The target is the glycine cleavage system transcriptional activator GcvA from Klebsiella pneumoniae.

Target sequence: MFAGKKSAQIREILISESAWEEMTCLFAPSLIQRHLFNDVIYPVISPDLLKTRHLRSYSELCGLRLLHDSMPQNAYSTHWRSYFARLGLYDLNVEAGTGFSRADLVLQAACAGQGIALSRHSLCAMEVSNGALIRPFTDIVEDGQVWLTCPRNNEKRPRVQALINWLTQETARHIAERTQILGEYTLHKAG

Starting binder: SRITYKIKLIPISDNVPVLTVTLKDEDEEDDDDDDDPLIHIVSTGSEDSLYFILPLLEEYFKKNS

The two are predicted to dock like this:
């Protein structure tokens, strides 16, 4: 009985200078800060498209359509140029391909065999787990950290402590599950 | 009294993505801007990293409401 829930209404946008001021206070002494996890990005491709290819190196991507998240305000976190730069691969042509306005559309296009996508594990975990998408390369790149903050007074409340502890456990479980889903990988840490 | 939660996703524009969890005491009459944030969950990268967290929070509050 979850399908009709107000998930779209939960997606309220606070685009303002006050939201930016809240970010700059994340590390203020009156707040606690807890690291929850680092997310990762990596290339994904449908099995049907991959079986028509021999992808042994990134230079062989020239025969595939690159799928791009072309939204300019996405902070370039899933942009192919940034991904290759983190691998030290500066000479690859990343300009060709098809752009989409949202990352979930990029993922749907990859599932449909329209090309190879750069996707975030938090979005594509199910498709990788169930084999709708596979990883042609073992590299994964850390991109983005997820943190929990709260005022120190709120941390004293037992219900807040329970929530923080539960969320810490759930994100640790997510990372352990990610390790199982991805199998062998080479992690390229953020700086 | 009964306590409920609001969860808001703040998508990226030029700002940092934030999920804000607030408590609301249903016995209180003034409910607009007096909801204090309980915690924030912040991504330094893409808001897409927070979409994993959102259903976890929804499940938690369903079980603990």

Every structure and effect described here is a computed prediction, with no laboratory measurement behind it.

## Step 1: Positions 11 and 23

Binder P11 rests against target I13, while L23 has no stable contact. What follows from P to K at position 11 and L to E at position 23?

Computed binding goes up, and this becomes the parent sequence. The binder repositions: K11 only grazes target L14, but E23 forms salt bridges with target R157 and R159. That charge pairing plausibly helps, though neither mutation is tested alone.

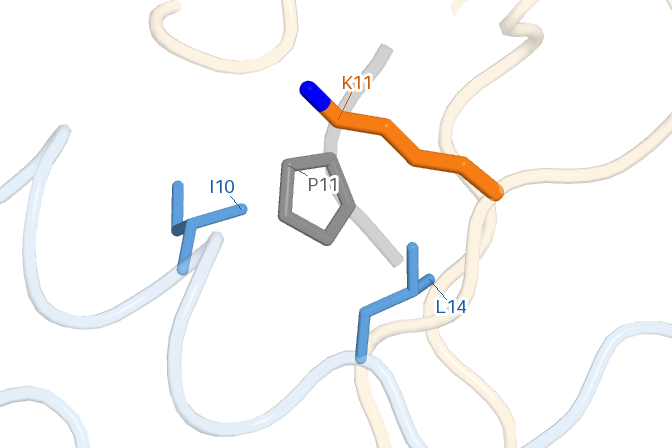
P to K at position 11 near target I10 and L14, with the old binder overlaid on the new pose (old side chain gray, new orange, target blue). Throughout, dashed lines are the polar contacts of just the one model drawn; a bond that most other predictions lack is treated as absent in the text.

## Step 2: Positions 9 and 47

Binder L9 brushes target I10, I13 and L14, and E47 has no regular partner. How do L to K at position 9 and E to R at position 47 fare?

Predicted affinity holds level, so the parent stays. In a shifted pose, R47 pairs with target E12 and K9 loses contact. The gain and loss may cancel.

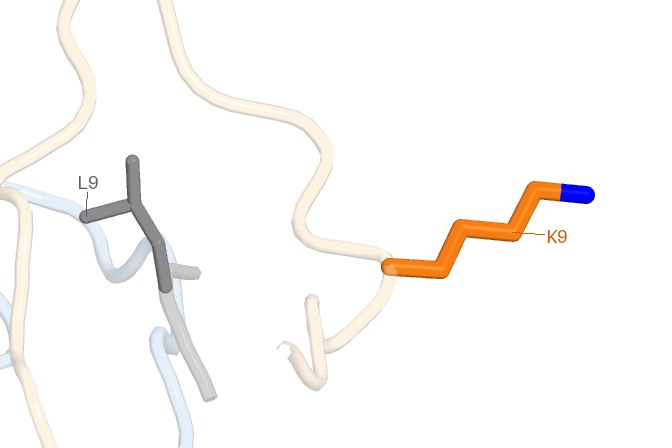
L to K at position 9, with the old binder overlaid and no target residue close enough to draw.

## Step 3: Positions 50 and 51

In the binder's helix, L50 grazes target V146 and Y51 hydrogen-bonds to the backbone of target K6. What do L to I at position 50 and Y to F at position 51 do?

The modelled interaction is essentially unchanged, and neither is kept. I50 sits more snugly on V146, perhaps offsetting the bond lost with tyrosine's hydroxyl.

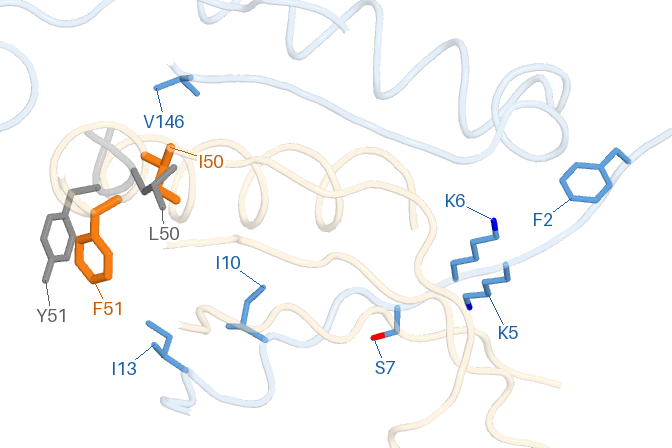
L to I at position 50 and Y to F at position 51, with target residues including K6 and V146.

## Step 4: Positions 40 and 48

Binder H40, in the third strand, lies against target L26 and bonds backbone to backbone with T149. Helix residue D48 skims target A103, R120, S122 and L123. What comes of H to R at position 40 and D to E at position 48?

The pair is expected to enhance affinity and gives the new parent sequence. R40 retains only the backbone bond, while the longer E48 reaches onto A103 and L123 despite the like charge of nearby target D69. As the pose adjusts, binder I41 meets target L167 and binder L50 settles on V146. This added packing may explain the gain, which cannot be assigned to either mutation.

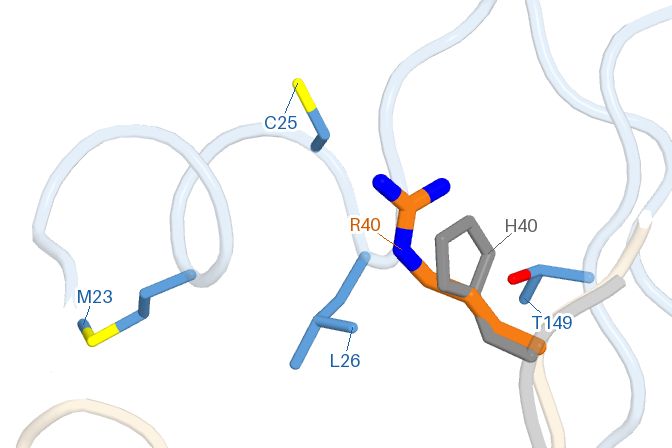
H to R at position 40, with target M23, C25, L26 and T149.

## Step 5: Positions 42 and 44

Binder V42 touches target L26 and pairs with the W147 backbone, while loop residue T44 hydrogen-bonds to target Q145. What happens with V to I at position 42 and T to L at position 44?

Computed binding stays about level, and the parent stands. I42 adds target F27 and T149, and L44 lies against F27 and W147. The backbone pairing survives, but losing threonine's side-chain bond may offset the extra packing.

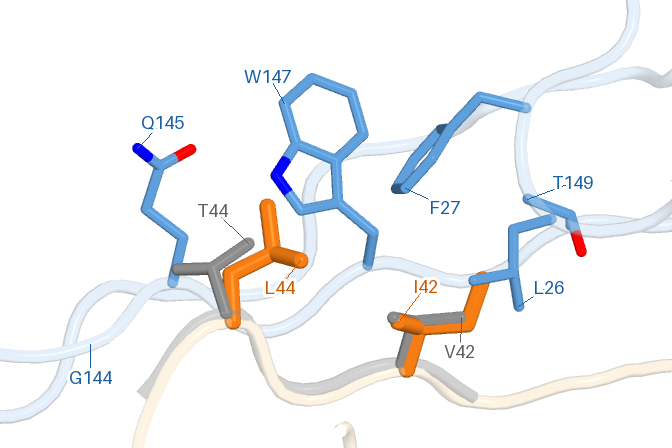
V to I at position 42 and T to L at position 44, with target L26, F27, Q145 and W147.

## Step 6: Positions 10 and 42

Binder I10 grazes target E22, and V42 sits on target L26. What about I to E at position 10 together with V to I at position 42?

Predicted affinity hardly moves, so both are dropped. E10 makes no lasting contact, and I42 adds target T149. Valine apparently fills this spot well enough.

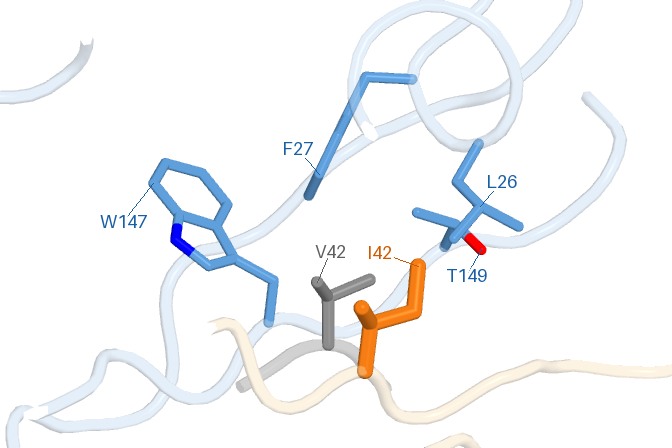
V to I at position 42, with target L26, F27, W147 and T149.

## Step 7: Positions 5 and 13

In the binder's first strand, Y5 hydrogen-bonds to target R159 and S13 skims target A19, W20 and M23. Where do Y to F at position 5 and S to L at position 13 lead?

The modelled interaction gets weaker, and the parent is retained. The binder shifts, F5 only brushes R159, and L13 finds no partner. The missing hydroxyl bond or the added bulk could be responsible.

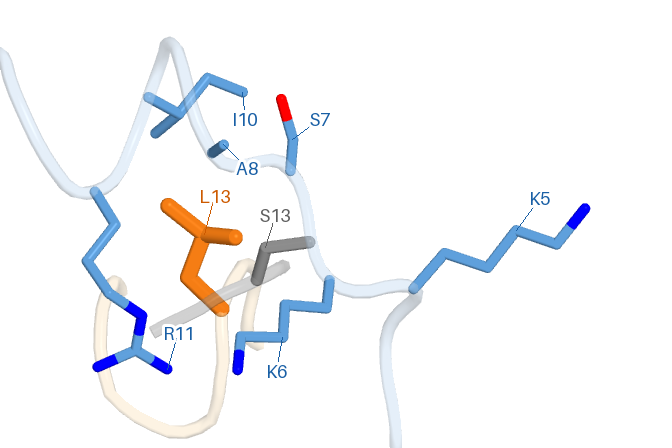
S to L at position 13, with the old binder overlaid and target K5 through R11 drawn.

## Step 8: Positions 58 and 60

On the binder's helix, E58 has no stable contact and Y60 covers target L163 and W166. What results from E to H at position 58 and Y to K at position 60?

Computed binding goes down, so the pair is discarded. H58 stays unengaged, K60 reaches only W166, and binder L57 leaves target L167. A slender, charged lysine probably covers this hydrophobic patch less well than a ring.

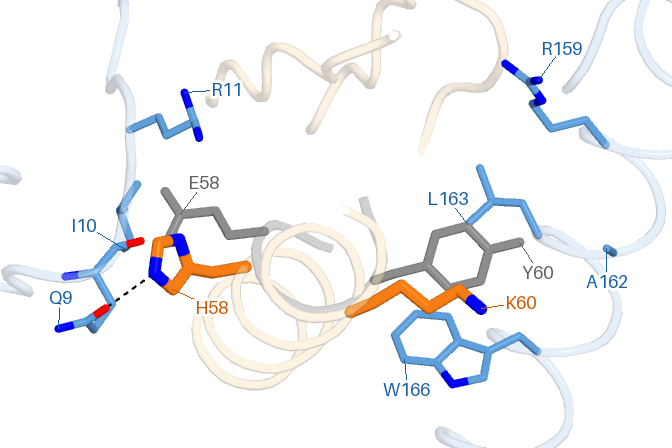
E to H at position 58 and Y to K at position 60, with target residues including L163 and W166.

## Step 9: Positions 56 and 61

Binder L56 leans on target W166, and F61 on target L163. How does the design respond to L to K at position 56 and F to L at position 61?

No real change in affinity is predicted, and the parent remains. Both contacts persist. K56 also forms a salt bridge with target E170, whose benefit may be cancelled by repulsion from target R173.

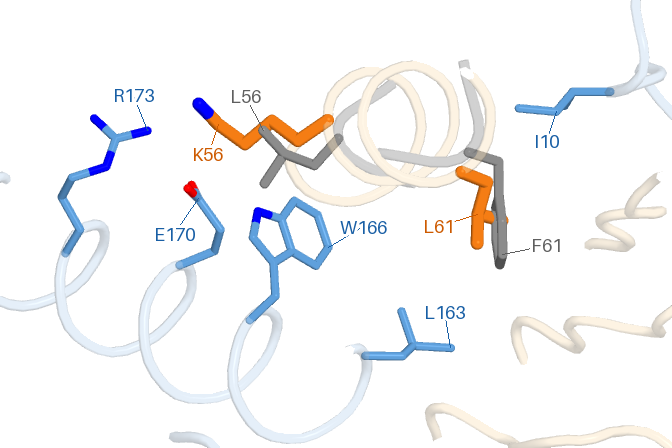
L to K at position 56 and F to L at position 61, with target L163, W166, E170 and R173.

## Step 10: Positions 6 and 13

Binder K6 has no regular partner, and S13 lightly touches target A19, W20 and M23. What do K to L at position 6 and S to I at position 13 bring?

They are expected to reduce affinity and are not kept. The pose moves, and neither new residue engages the target. Together with step 7, this suggests that position 13 disfavors bulky hydrophobic side chains.

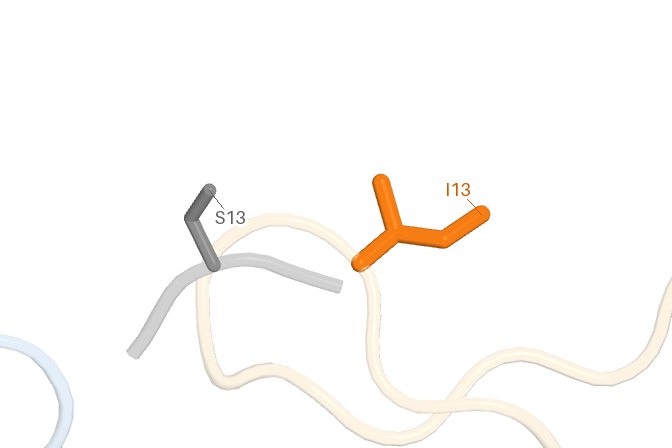
S to I at position 13, with the old binder overlaid and no target residue within drawing range.

## Step 11: Positions 52 and 60

Binder F52 nestles against target F37 and H174, and Y60 against target L163 and W166. What is the effect of F to N at position 52 and Y to R at position 60?

Modelled binding weakens, leaving the parent in place. R60 keeps both partners, but N52 loses its own and merely brushes target S122. A small polar residue seems ill suited to that aromatic site, though R60 may share the cost.

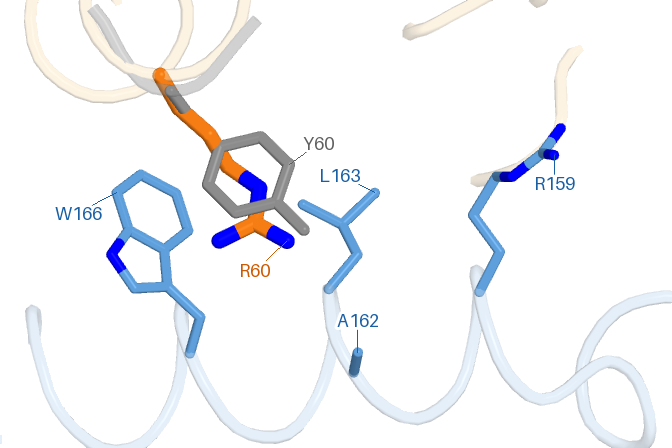
Y to R at position 60, with target R159, A162, L163 and W166.

## Step 12: Positions 38 and 42

Binder L38 touches target V160 and bonds through its backbone to N154, while V42 rests on target L26. How do L to Y at position 38 and V to I at position 42 play out?

Computed binding drops, and the parent is kept. Y38 bonds to the V160 backbone and reaches target L163, but the N154 bond disappears. I42 adds target F27 and T149. Since I42 is tolerated in steps 5 and 6, the bulky tyrosine is the likelier cause.

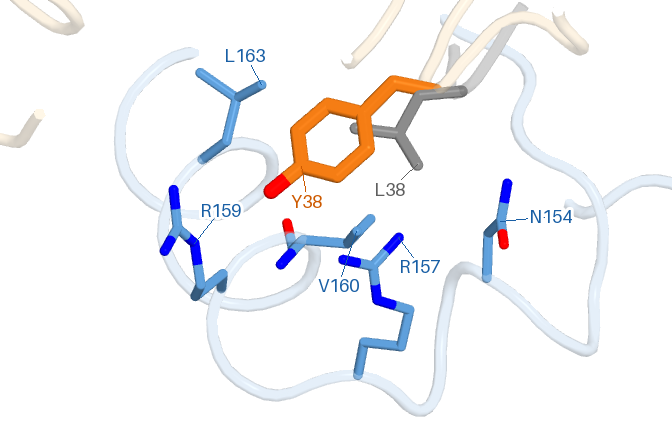
L to Y at position 38, with target N154, V160 and L163.

## Step 13: Positions 3 and 61

Binder I3 lacks a stable contact, and F61 sits on target L163. What follows from I to M at position 3 and F to W at position 61?

Predicted affinity falls, so neither carries forward. M3 grazes target R159, and W61 comes away from L163. Tryptophan may be too large where phenylalanine and leucine both fit.

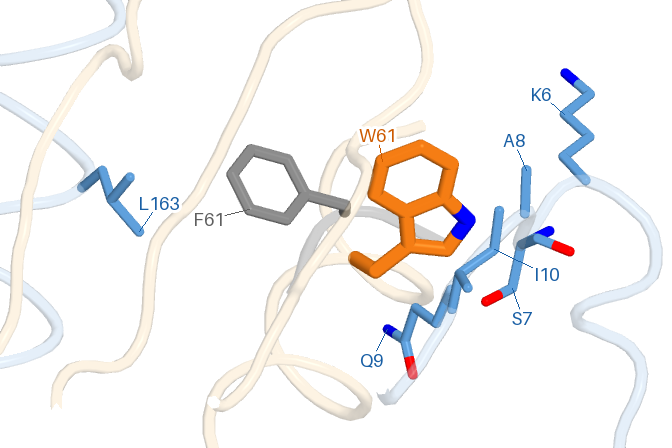
F to W at position 61, with target K6 through I10 and L163.

## Step 14: Positions 2 and 60

Binder R2 has no regular partner, while Y60 spans target L163 and W166. What happens with R to H at position 2 and Y to I at position 60?

The modelled interaction loses strength, and the parent stands. H2 remains free and I60 keeps both partners, but binder I41, L50 and F61 lose their packing. Tyrosine's broad ring may help seat the helix in a way that lysine, arginine and isoleucine do not.

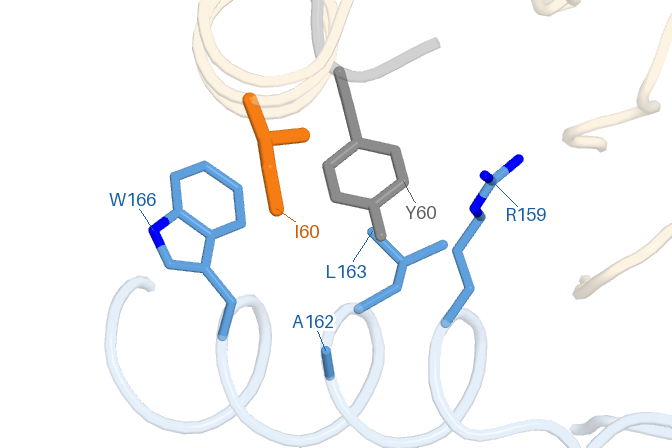
Y to I at position 60, with target R159, A162, L163 and W166.

## Step 15: Positions 40 and 52

Binder R40 pairs with the backbone of target T149, and F52 contacts target F37 and H174. What do R to K at position 40 and F to L at position 52 do?

Computed binding is about the same, so the parent stays. These contacts survive and K40 adds a salt bridge to target E21, while binder I41 and L50 loosen. Unlike asparagine, leucine seems large and hydrophobic enough for position 52.

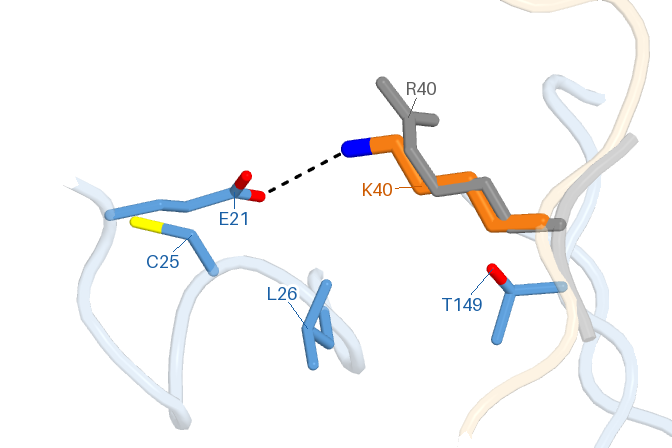
R to K at position 40, with target E21, C25, L26 and T149.

## Step 16: Positions 7 and 53

Binder I7 skims target I10 and E12, and I53 skims target L167 and T171. How do I to V at position 7 and I to T at position 53 fare?

A reduction in affinity is expected, and both are dropped. Neither new residue holds a contact, and binder L50 leaves target V146. Such light contacts hardly explain the loss, though polar threonine might unsettle the helix's hydrophobic face.

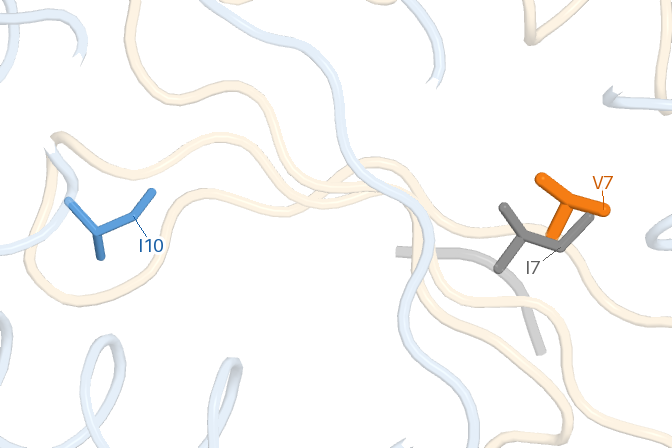
I to V at position 7, beside target I10.

## Step 17: Positions 6 and 7

Binder K6 has no stable contact, and I7 brushes target I10 and E12. What comes of K to D at position 6 and I to L at position 7?

Modelled binding shows little change, and the parent remains. The pose shifts, with both residues grazing target R11 and L7 also I10, probably too lightly to matter.

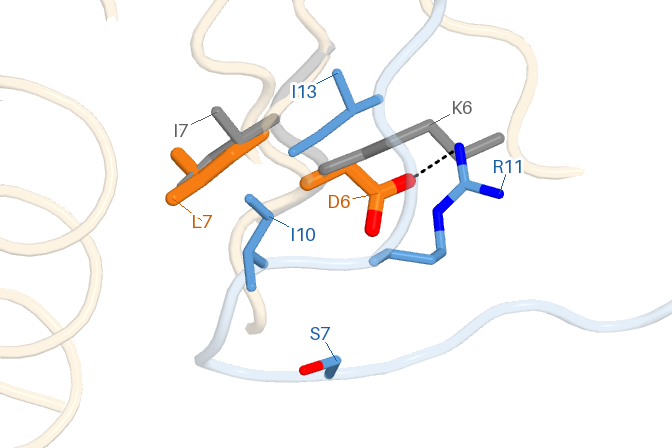
K to D at position 6 and I to L at position 7, with target S7, I10, R11 and I13.

## What GcvA wants from a binder

The best design comes from step 4. It carries K11, E23, R40 and E48, and its confidently modelled interaction is far stronger than the starting binder's.

Final binder: SRITYKIKLIKISDNVPVLTVTEKDEDEEDDDDDDDPLIRIVSTGSEESLYFILPLLEEYFKKNS

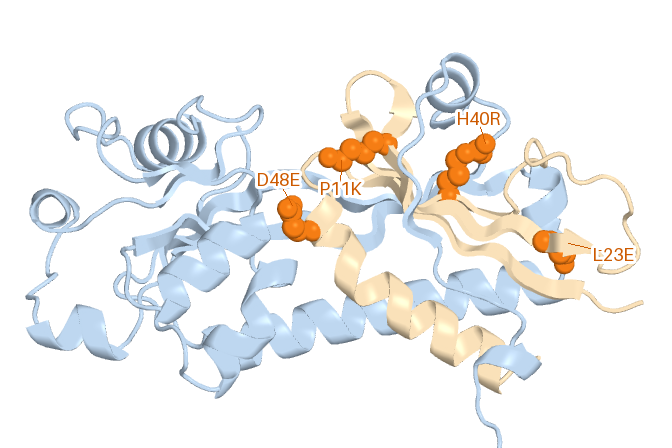
The final complex, with the target pale blue, the binder pale orange and the changed side chains as orange spheres.

Mutations come in pairs, so preferences at single positions are inferences. The predictions favor a binder strand whose positions 40, 42 and 44 pair with the backbone of target T149, W147 and Q145. Aliphatic residues at 38, 39, 41 and 42 cover target V160, L163, L167 and L26.

On the binder's helix, they favor phenylalanine or leucine at 52 against target F37 and H174, tyrosine at 60 over L163 and W166, and phenylalanine or leucine at 61. Binder L50 and L57 add hydrophobic packing, and E48 reaches target A103 and L123. Among polar contacts, binder E23 and Y5 engage target R157 and R159, and binder S49 bonds to target D39.

The predictions argue against bulky hydrophobic residues at binder position 13, tyrosine at 38, small polar residues at 52 and possibly 53, replacing Y60, and tryptophan at 61. An added salt bridge does not by itself guarantee higher computed affinity.